The target was a bacterial CDGSH iron-sulfur domain-containing protein.

Target sequence: MPTTRITVQNNGSLRVEGDFEIADAEGRVFGLAGRTRVTLCRCGQSKDKPFCDSAHKTCGFDSVVIARDLPPPAPKPAPPVASPPVAPPTA

Starting minibinder: SPEDEELYRELEEIVRRYLDRGKSRKEIYERLIEKLREAPPPDAELYMDGADKFLNKEEAKRQ

Co-folded model of the target and the binder:
């Protein structure tokens, strides 16, 4: 079982359950006060983003998601050509 | 907790009052959302889910 599960709720929020952190863009972590469950805005209308405030119930949010396999990840750009690292001496 | 129980009772009272006044589900949800902005936001949907179940039960009783 995963330590964290995110459930996409039909016409609603992302439910996050388990052992997790939520951080802002600067890497500062939200204090969760011991919560093991939060819901995050998916509809874009919450007045307290990133958290859901149930605005989806009144804004006409219409999104039904059925789980599927994602395609393989896109190829990453080639890294810059680098000199091979010098092997460390054998101790 | 006592605070959670009091909040649920307040939400239930809103539901009863608005149903008695013939308000629509949309109007009820708008009022509940406004009330829940007074609570910590990470819990808002949990309380709304409870209020929604109560609303369904109350509507069924009044048919």
């Amino acid at each position: 079982m995963p330590t964290t599960r995110i459930t996409v709720q039909n016409n609603g929020s992302l439910r996050v359950e388990g052992d997790f952190e939520i951080a802002d863009a600067e890497g500062r972590v939200f204090g969760l006060a011991g919560r093991t469950r939060v819901t995050l805005c998916r509809c874009g209308q919450s007045k307290d983003k990133p958290f859901c405030d149930s605005a989806h119930k009144t804004c006409g949010f219409d999104s039904v998601v059925i789980a599927r396999d994602l395609p393989p990840p896109a190829p990453k750009p080639a890294p810059p050509v680098a000199s091979p690292p010098v092997a460390p001496p054998t101790a | 907790s006592p605070e959670d129980e009091e909040l649920y009772r307040e939400l239930e009272e809103i539901v009863r009052r608005y149903l008695d006044r013939g308000k629509s589900r949309k109007e009820i949800y708008e009022r509940l959302i406004e009330k829940l902005r007074e609570a910590p936001p990470p819990d808002a949907e949990l309380y709304m889910d409870g209020a929604d179940k109560f609303l369904n039960k109350e509507e069924a009783k009044r048919q």

All structures and binding changes described here were computed, not measured.

With I33Y included, the binder was predicted to underperform the starting design. Its Ile33, in helix 2, had rested against the target's Ser54. The variant could not be placed reliably on the target, so its contacts were unknown, but tyrosine may have been too bulky. The starting design remained the parent sequence.

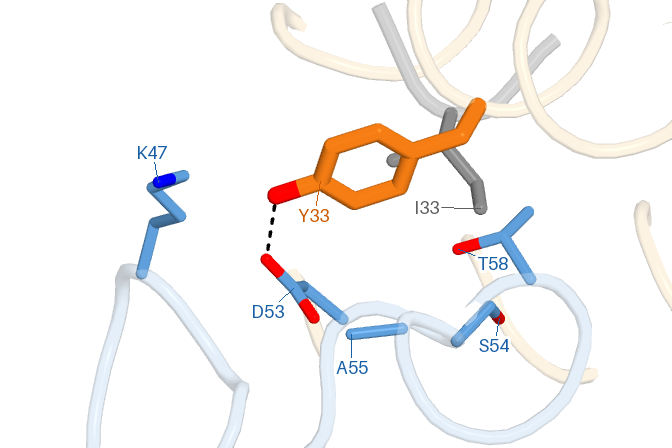
I33Y, with the old side chain in gray, the new one in orange, and target residues including Ser54 and Thr58 in blue. Each close-up shows one of several predicted models, with close polar atoms joined by dashes; only those that persist from model to model count as bonds in the text.

What happened to predicted binding with R37W and P40E was that it went down. The binder's Arg37, in helix 2, had lain against target Lys47, while its loop residue Pro40 only grazed target Arg35. No dependable structure emerged to show which mutation mattered, and both were dropped.

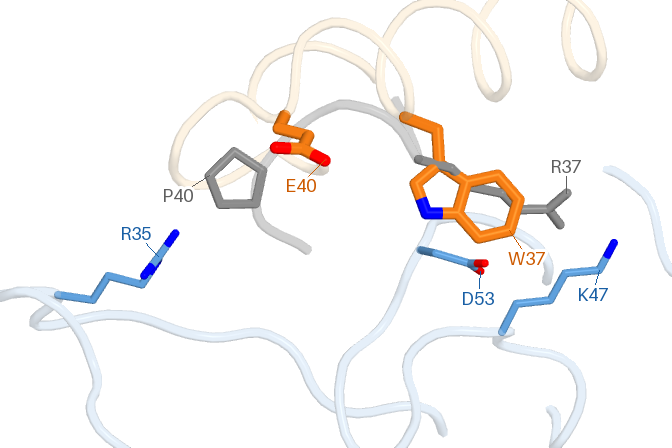
R37W and P40E, shown with the target's Arg35, Lys47 and Asp53.

The next variant modeled was E45T, and it appeared to impair binding. In the binder's helix 3, Glu45 had hydrogen-bonded to the target's Ser13 and Thr39 and nestled against Thr39 and Cys52. Threonine's placement was uncertain, but its small, neutral side chain probably could not replace a carboxylate as a hydrogen-bond partner.

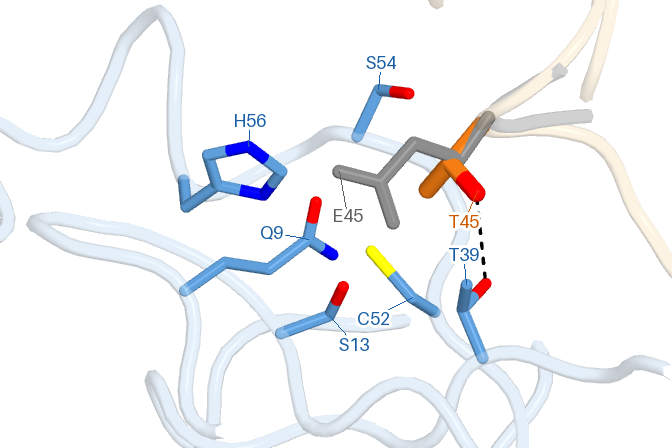
E45T among target residues including Ser13, Thr39 and Cys52.

Together, I33L and E45T seemed to diminish predicted affinity. They altered the binder residues facing target Ser54 and the target's Ser13 and Thr39, and no clear binding arrangement resulted. Because E45T had already lost on its own, this variant said little about leucine at position 33.

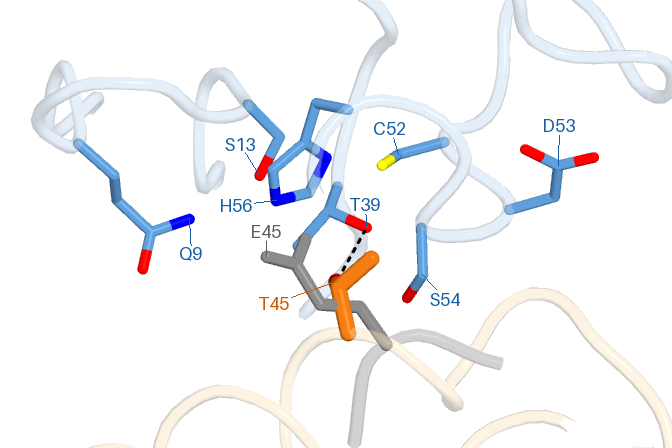
E45T from the double variant, with target residues including Ser13, Thr39 and Ser54.

Against the parent sequence, P41K won on predicted binding. The binder's loop lay against target Asp48 with either proline or lysine here, so that contact alone did not explain the gain. A positive charge near the aspartate may have helped, as might a less constrained backbone. P41K joined the parent sequence.

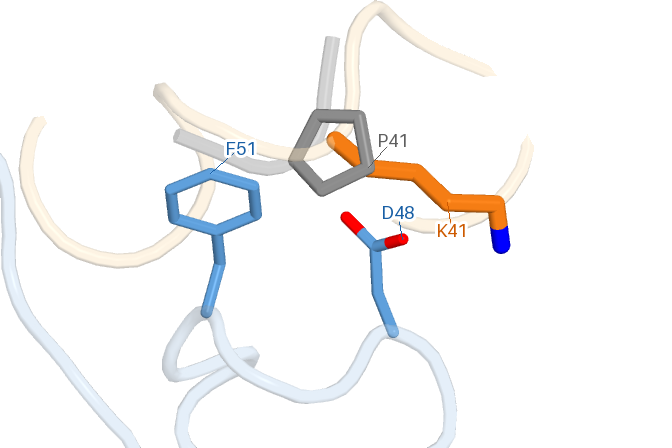
P41K beside the target's Asp48 and Phe51.

The computed outcome of P42D with E45T was a large loss in target engagement. The binder's loop residue Pro42 had sat against target Arg35 and Phe51, and Glu45 had supplied hydrogen bonds. The new contacts were unresolved, but a charged aspartate plausibly suited the phenylalanine less well than proline's nonpolar ring, compounding the cost of E45T.

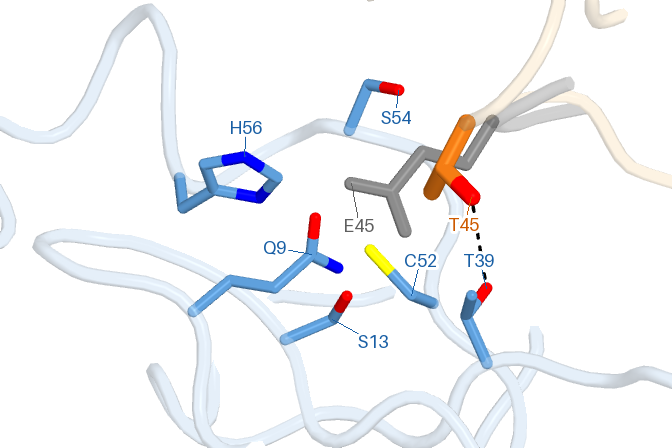
E45T from the variant also carrying P42D, near the target's Ser13, Thr39 and Cys52.

With E30D and L46P included, the binder was expected to fall far short of the parent sequence. Its Glu30, in helix 2, had touched target Thr58, and its Leu46, in helix 3, had just brushed the target's Arg37. The variant's position was unclear. Proline may have distorted helix 3, though its effect could not be separated from that of E30D.

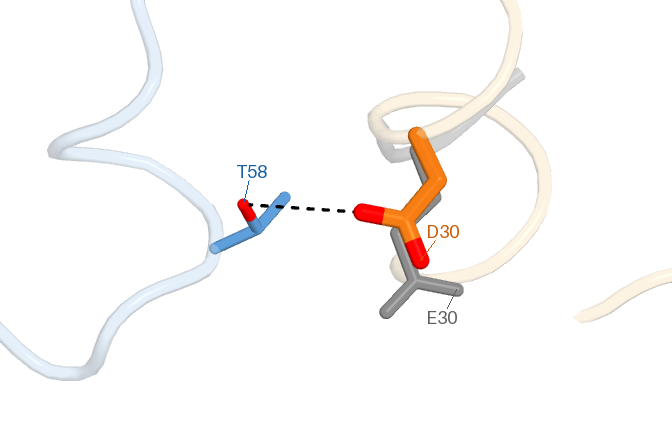
E30D next to the target's Thr58.

What happened with D43Q and A44Q was that modeled binding fell sharply. The binder's loop residue Asp43 had formed a salt bridge with target Arg35, and Ala44, in helix 3, had fitted against target Asp53. Lost charge and crowding were both plausible causes, with no trustworthy structure to distinguish them.

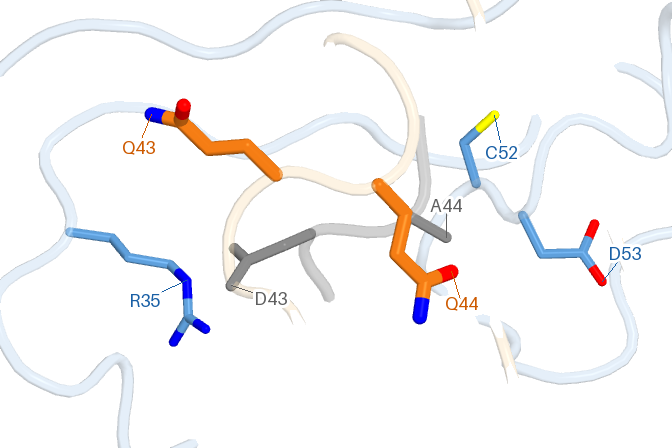
D43Q and A44Q with the target's Arg35, Cys52 and Asp53.

Modeled next was P40R, which appeared to leave binding about the same. Neither proline nor arginine held a consistent contact with the target from this loop position, which fitted the neutral result. The parent sequence kept Pro40.

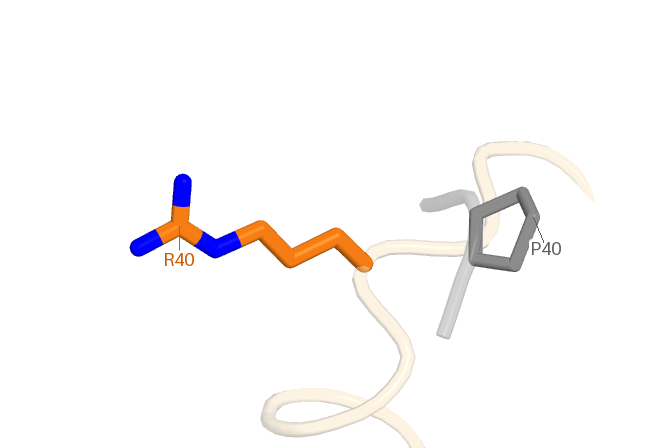
P40R, with no target residue close enough to be drawn.

K41N with P42L seemed to diminish predicted affinity greatly. In the parent's loop, Lys41 had met target Asp48, and Pro42 had met target Arg35 and Phe51. The variant found no well-defined place on the target. Removing both a positive charge and a rigid ring may have spoiled the loop's fit.

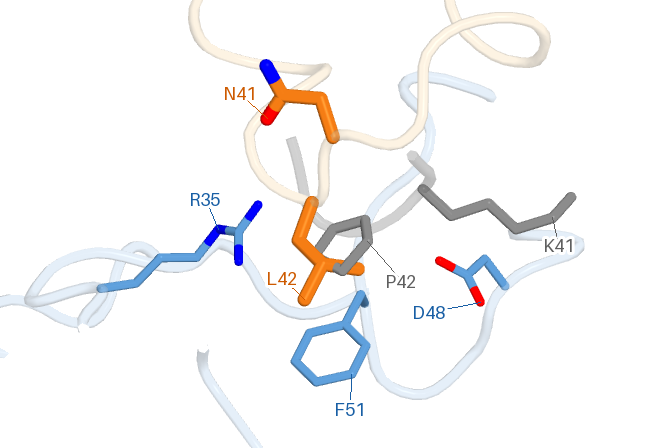
K41N and P42L near the target's Arg35, Asp48 and Phe51.

Against the parent sequence, E30R roughly tied on predicted binding. The binder's Glu30 had leaned on target Thr58, whereas arginine only skimmed it. Tolerance of a full charge reversal suggested that this contact contributed little. The mutation was not kept.

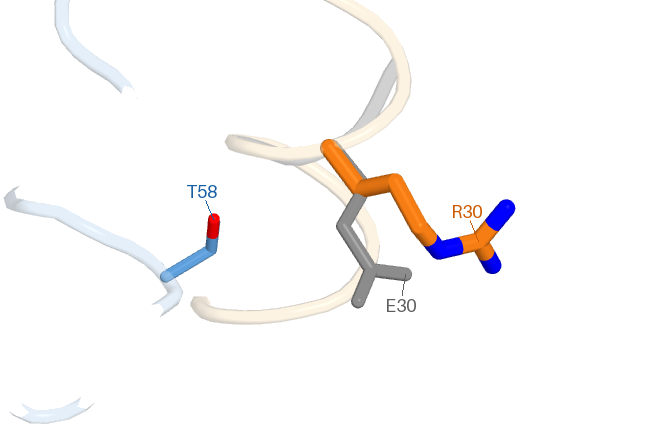
E30R alongside the target's Thr58.

The outcome of K41P, L46M and Y47F was a large predicted loss in engagement. K41P undid the earlier gain beside target Asp48. In the binder's helix 3, Leu46 had made only glancing contact with the target's Arg37, and Tyr47 had no lasting partner on the target. The reversion probably contributed, but with the new interface uncertain, the contacts did not explain the size of the drop.

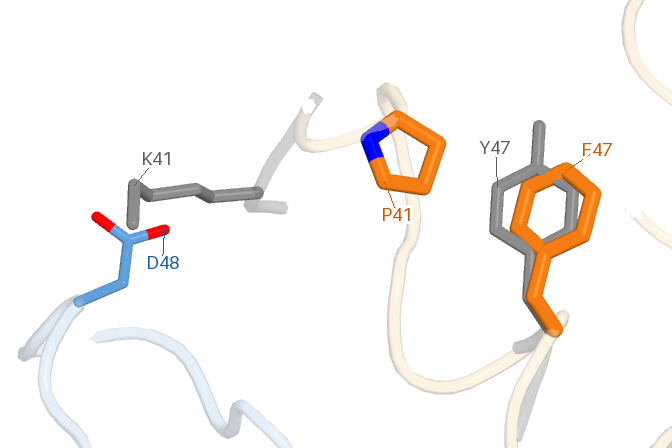
K41P and Y47F with the target's Asp48, the variant overlaid on the parent's pose.

With D43Q alone, the binder was predicted to trail the parent sequence by a wide margin. Glutamine lacked the negative charge that had paired the binder's Asp43 with target Arg35, and the variant had no reliable bound arrangement. This suggested that the salt bridge was important, and that D43Q could account for the earlier loss without A44Q.

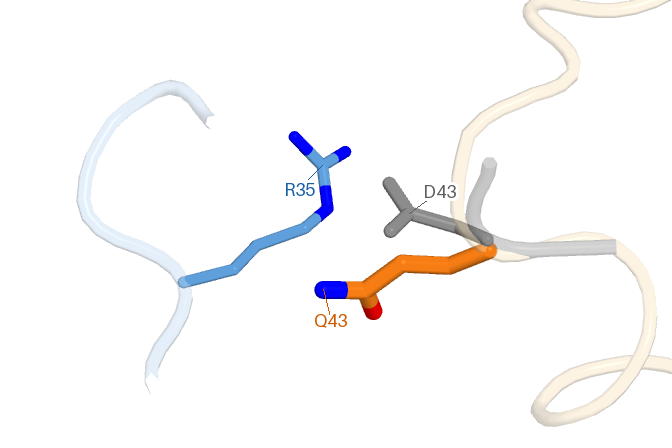
D43Q beside the target's Arg35.

What happened with A44I and E45Y was that computed binding dropped steeply. These helix 3 positions had offered a small methyl group to target Asp53 and a carboxylate to target Ser13 and Thr39. The replacements could not be located with confidence, but they may have crowded the surface while sacrificing the hydrogen bonds.

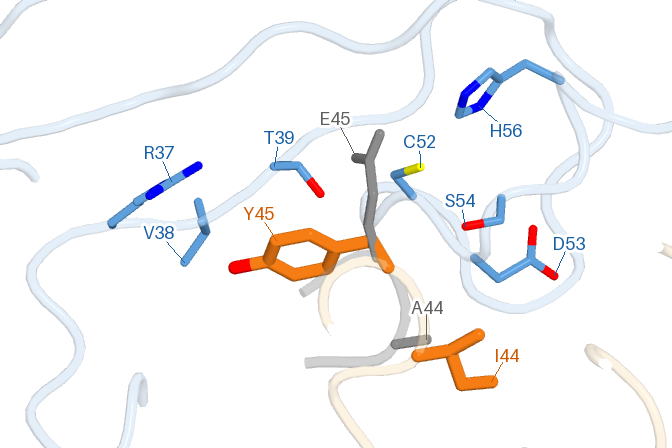
A44I and E45Y amid target residues including Thr39, Cys52 and Asp53.

R37W was then modeled by itself, and it appeared to impair binding. In the current parent, the binder's Arg37 formed a salt bridge with target Asp53, despite lying against the similarly charged target Lys47. Tryptophan's contacts were undetermined. Losing the bridge, or adding a bulky ring, apparently cost more than any relief from repulsion.

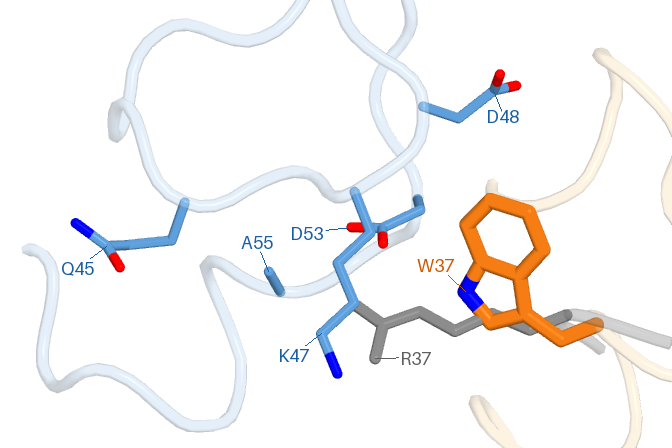
R37W with target residues including Lys47, Asp48 and Asp53.

Together, Y8L, P40R and E45D seemed to enhance predicted affinity greatly. The binder's Asp45 kept the hydrogen bond to target Ser13, added one to Ser54, made a backbone hydrogen bond with Thr39, and sat against Ser13, Thr39 and Cys52. The binder's Arg40 now formed a salt bridge with target Asp48. Position 8, in helix 1, had no regular target contact before or after.

Nearby, binder Pro42 gained a backbone-to-backbone hydrogen bond with target Thr39, and binder Arg37 settled against target Asp53. Binder Lys41 came near the like charge of target Arg35, while binder Glu30 left target Thr58. Since P40R alone had been neutral, the shorter acid at position 45 may have drawn the loop closer, although no variant isolated E45D or Y8L. All three mutations entered the parent sequence.

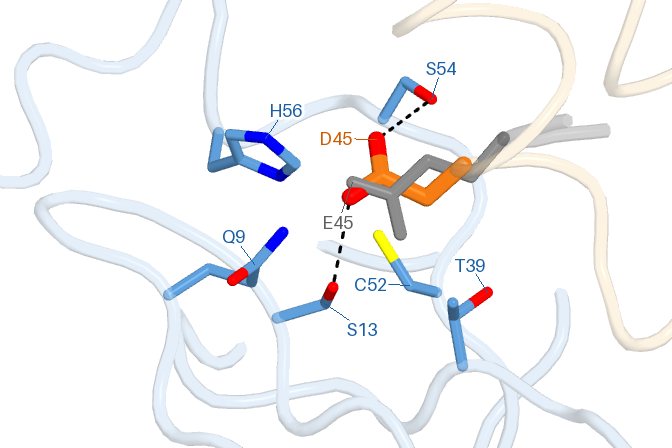
E45D among target residues including Ser13, Thr39, Cys52 and Ser54.

Against that parent sequence, K26L with Y47I won on predicted binding. In the binder's helix 2, Lys26 had scarcely reached target Thr58, whereas leucine rested against it, plausibly suiting threonine's methyl group. Position 47 still had no persistent target contact, and binder Arg40 added close packing to its salt bridge with target Asp48. Both mutations were kept, though their separate contributions were unknown.

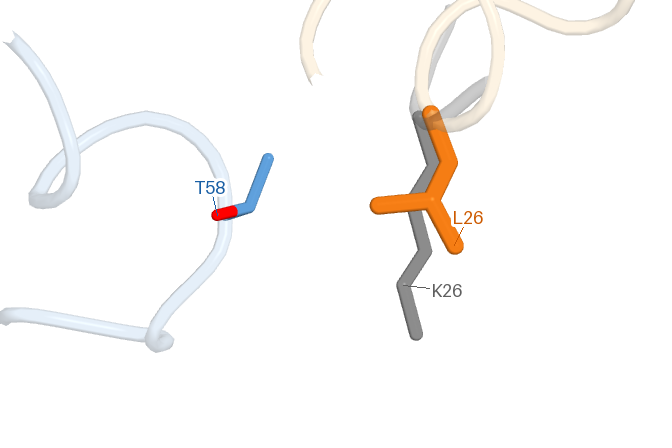
K26L next to the target's Thr58.

That variant was the best overall, with a confidently modeled interface and predicted binding far better than at the start. It carried Y8L, K26L, P40R, P41K, E45D and Y47I.

Final sequence: SPEDEELLRELEEIVRRYLDRGKSRLEIYERLIEKLREARKPDADLIMDGADKFLNKEEAKRQ

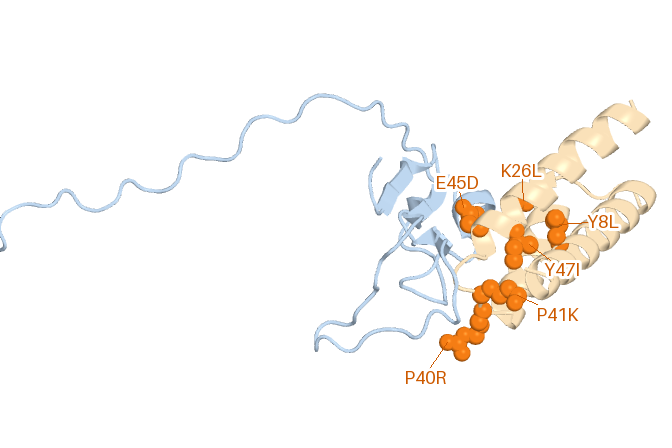
The final complex, with the target in pale blue, the binder in pale orange, and side chains that differ from the start as orange spheres.

For this target, the predictions favored an interface centered on the binder's loop and the start of helix 3. They favored an acid at position 43 for target Arg35, and proline at 42 against target Arg35, Val38 and Phe51. Position 45 did best with a carboxylate among target Ser13, Thr39 and Ser54, with aspartate in the leading designs. Arginines at binder positions 37 and 40 complemented target Asp53 and Asp48, respectively. Lysine was preferred to proline at 41, although its contact with Asp48 did not last.

Around that center, the best model placed the binder's nonpolar Leu26 and Ile33 against target Thr58, and Leu46 against the target's Arg15, Arg37 and Thr39. Binder Tyr29, Met48 and a salt-bridging Asp52 surrounded target Lys57, but were never varied. The predictions argued against removing the negative charge at 43 or 45 and against large aromatics at 33 or 37. Less certainly, because these mutations came only in combinations, they also disfavored replacing Pro42, enlarging Ala44 or putting proline at position 46.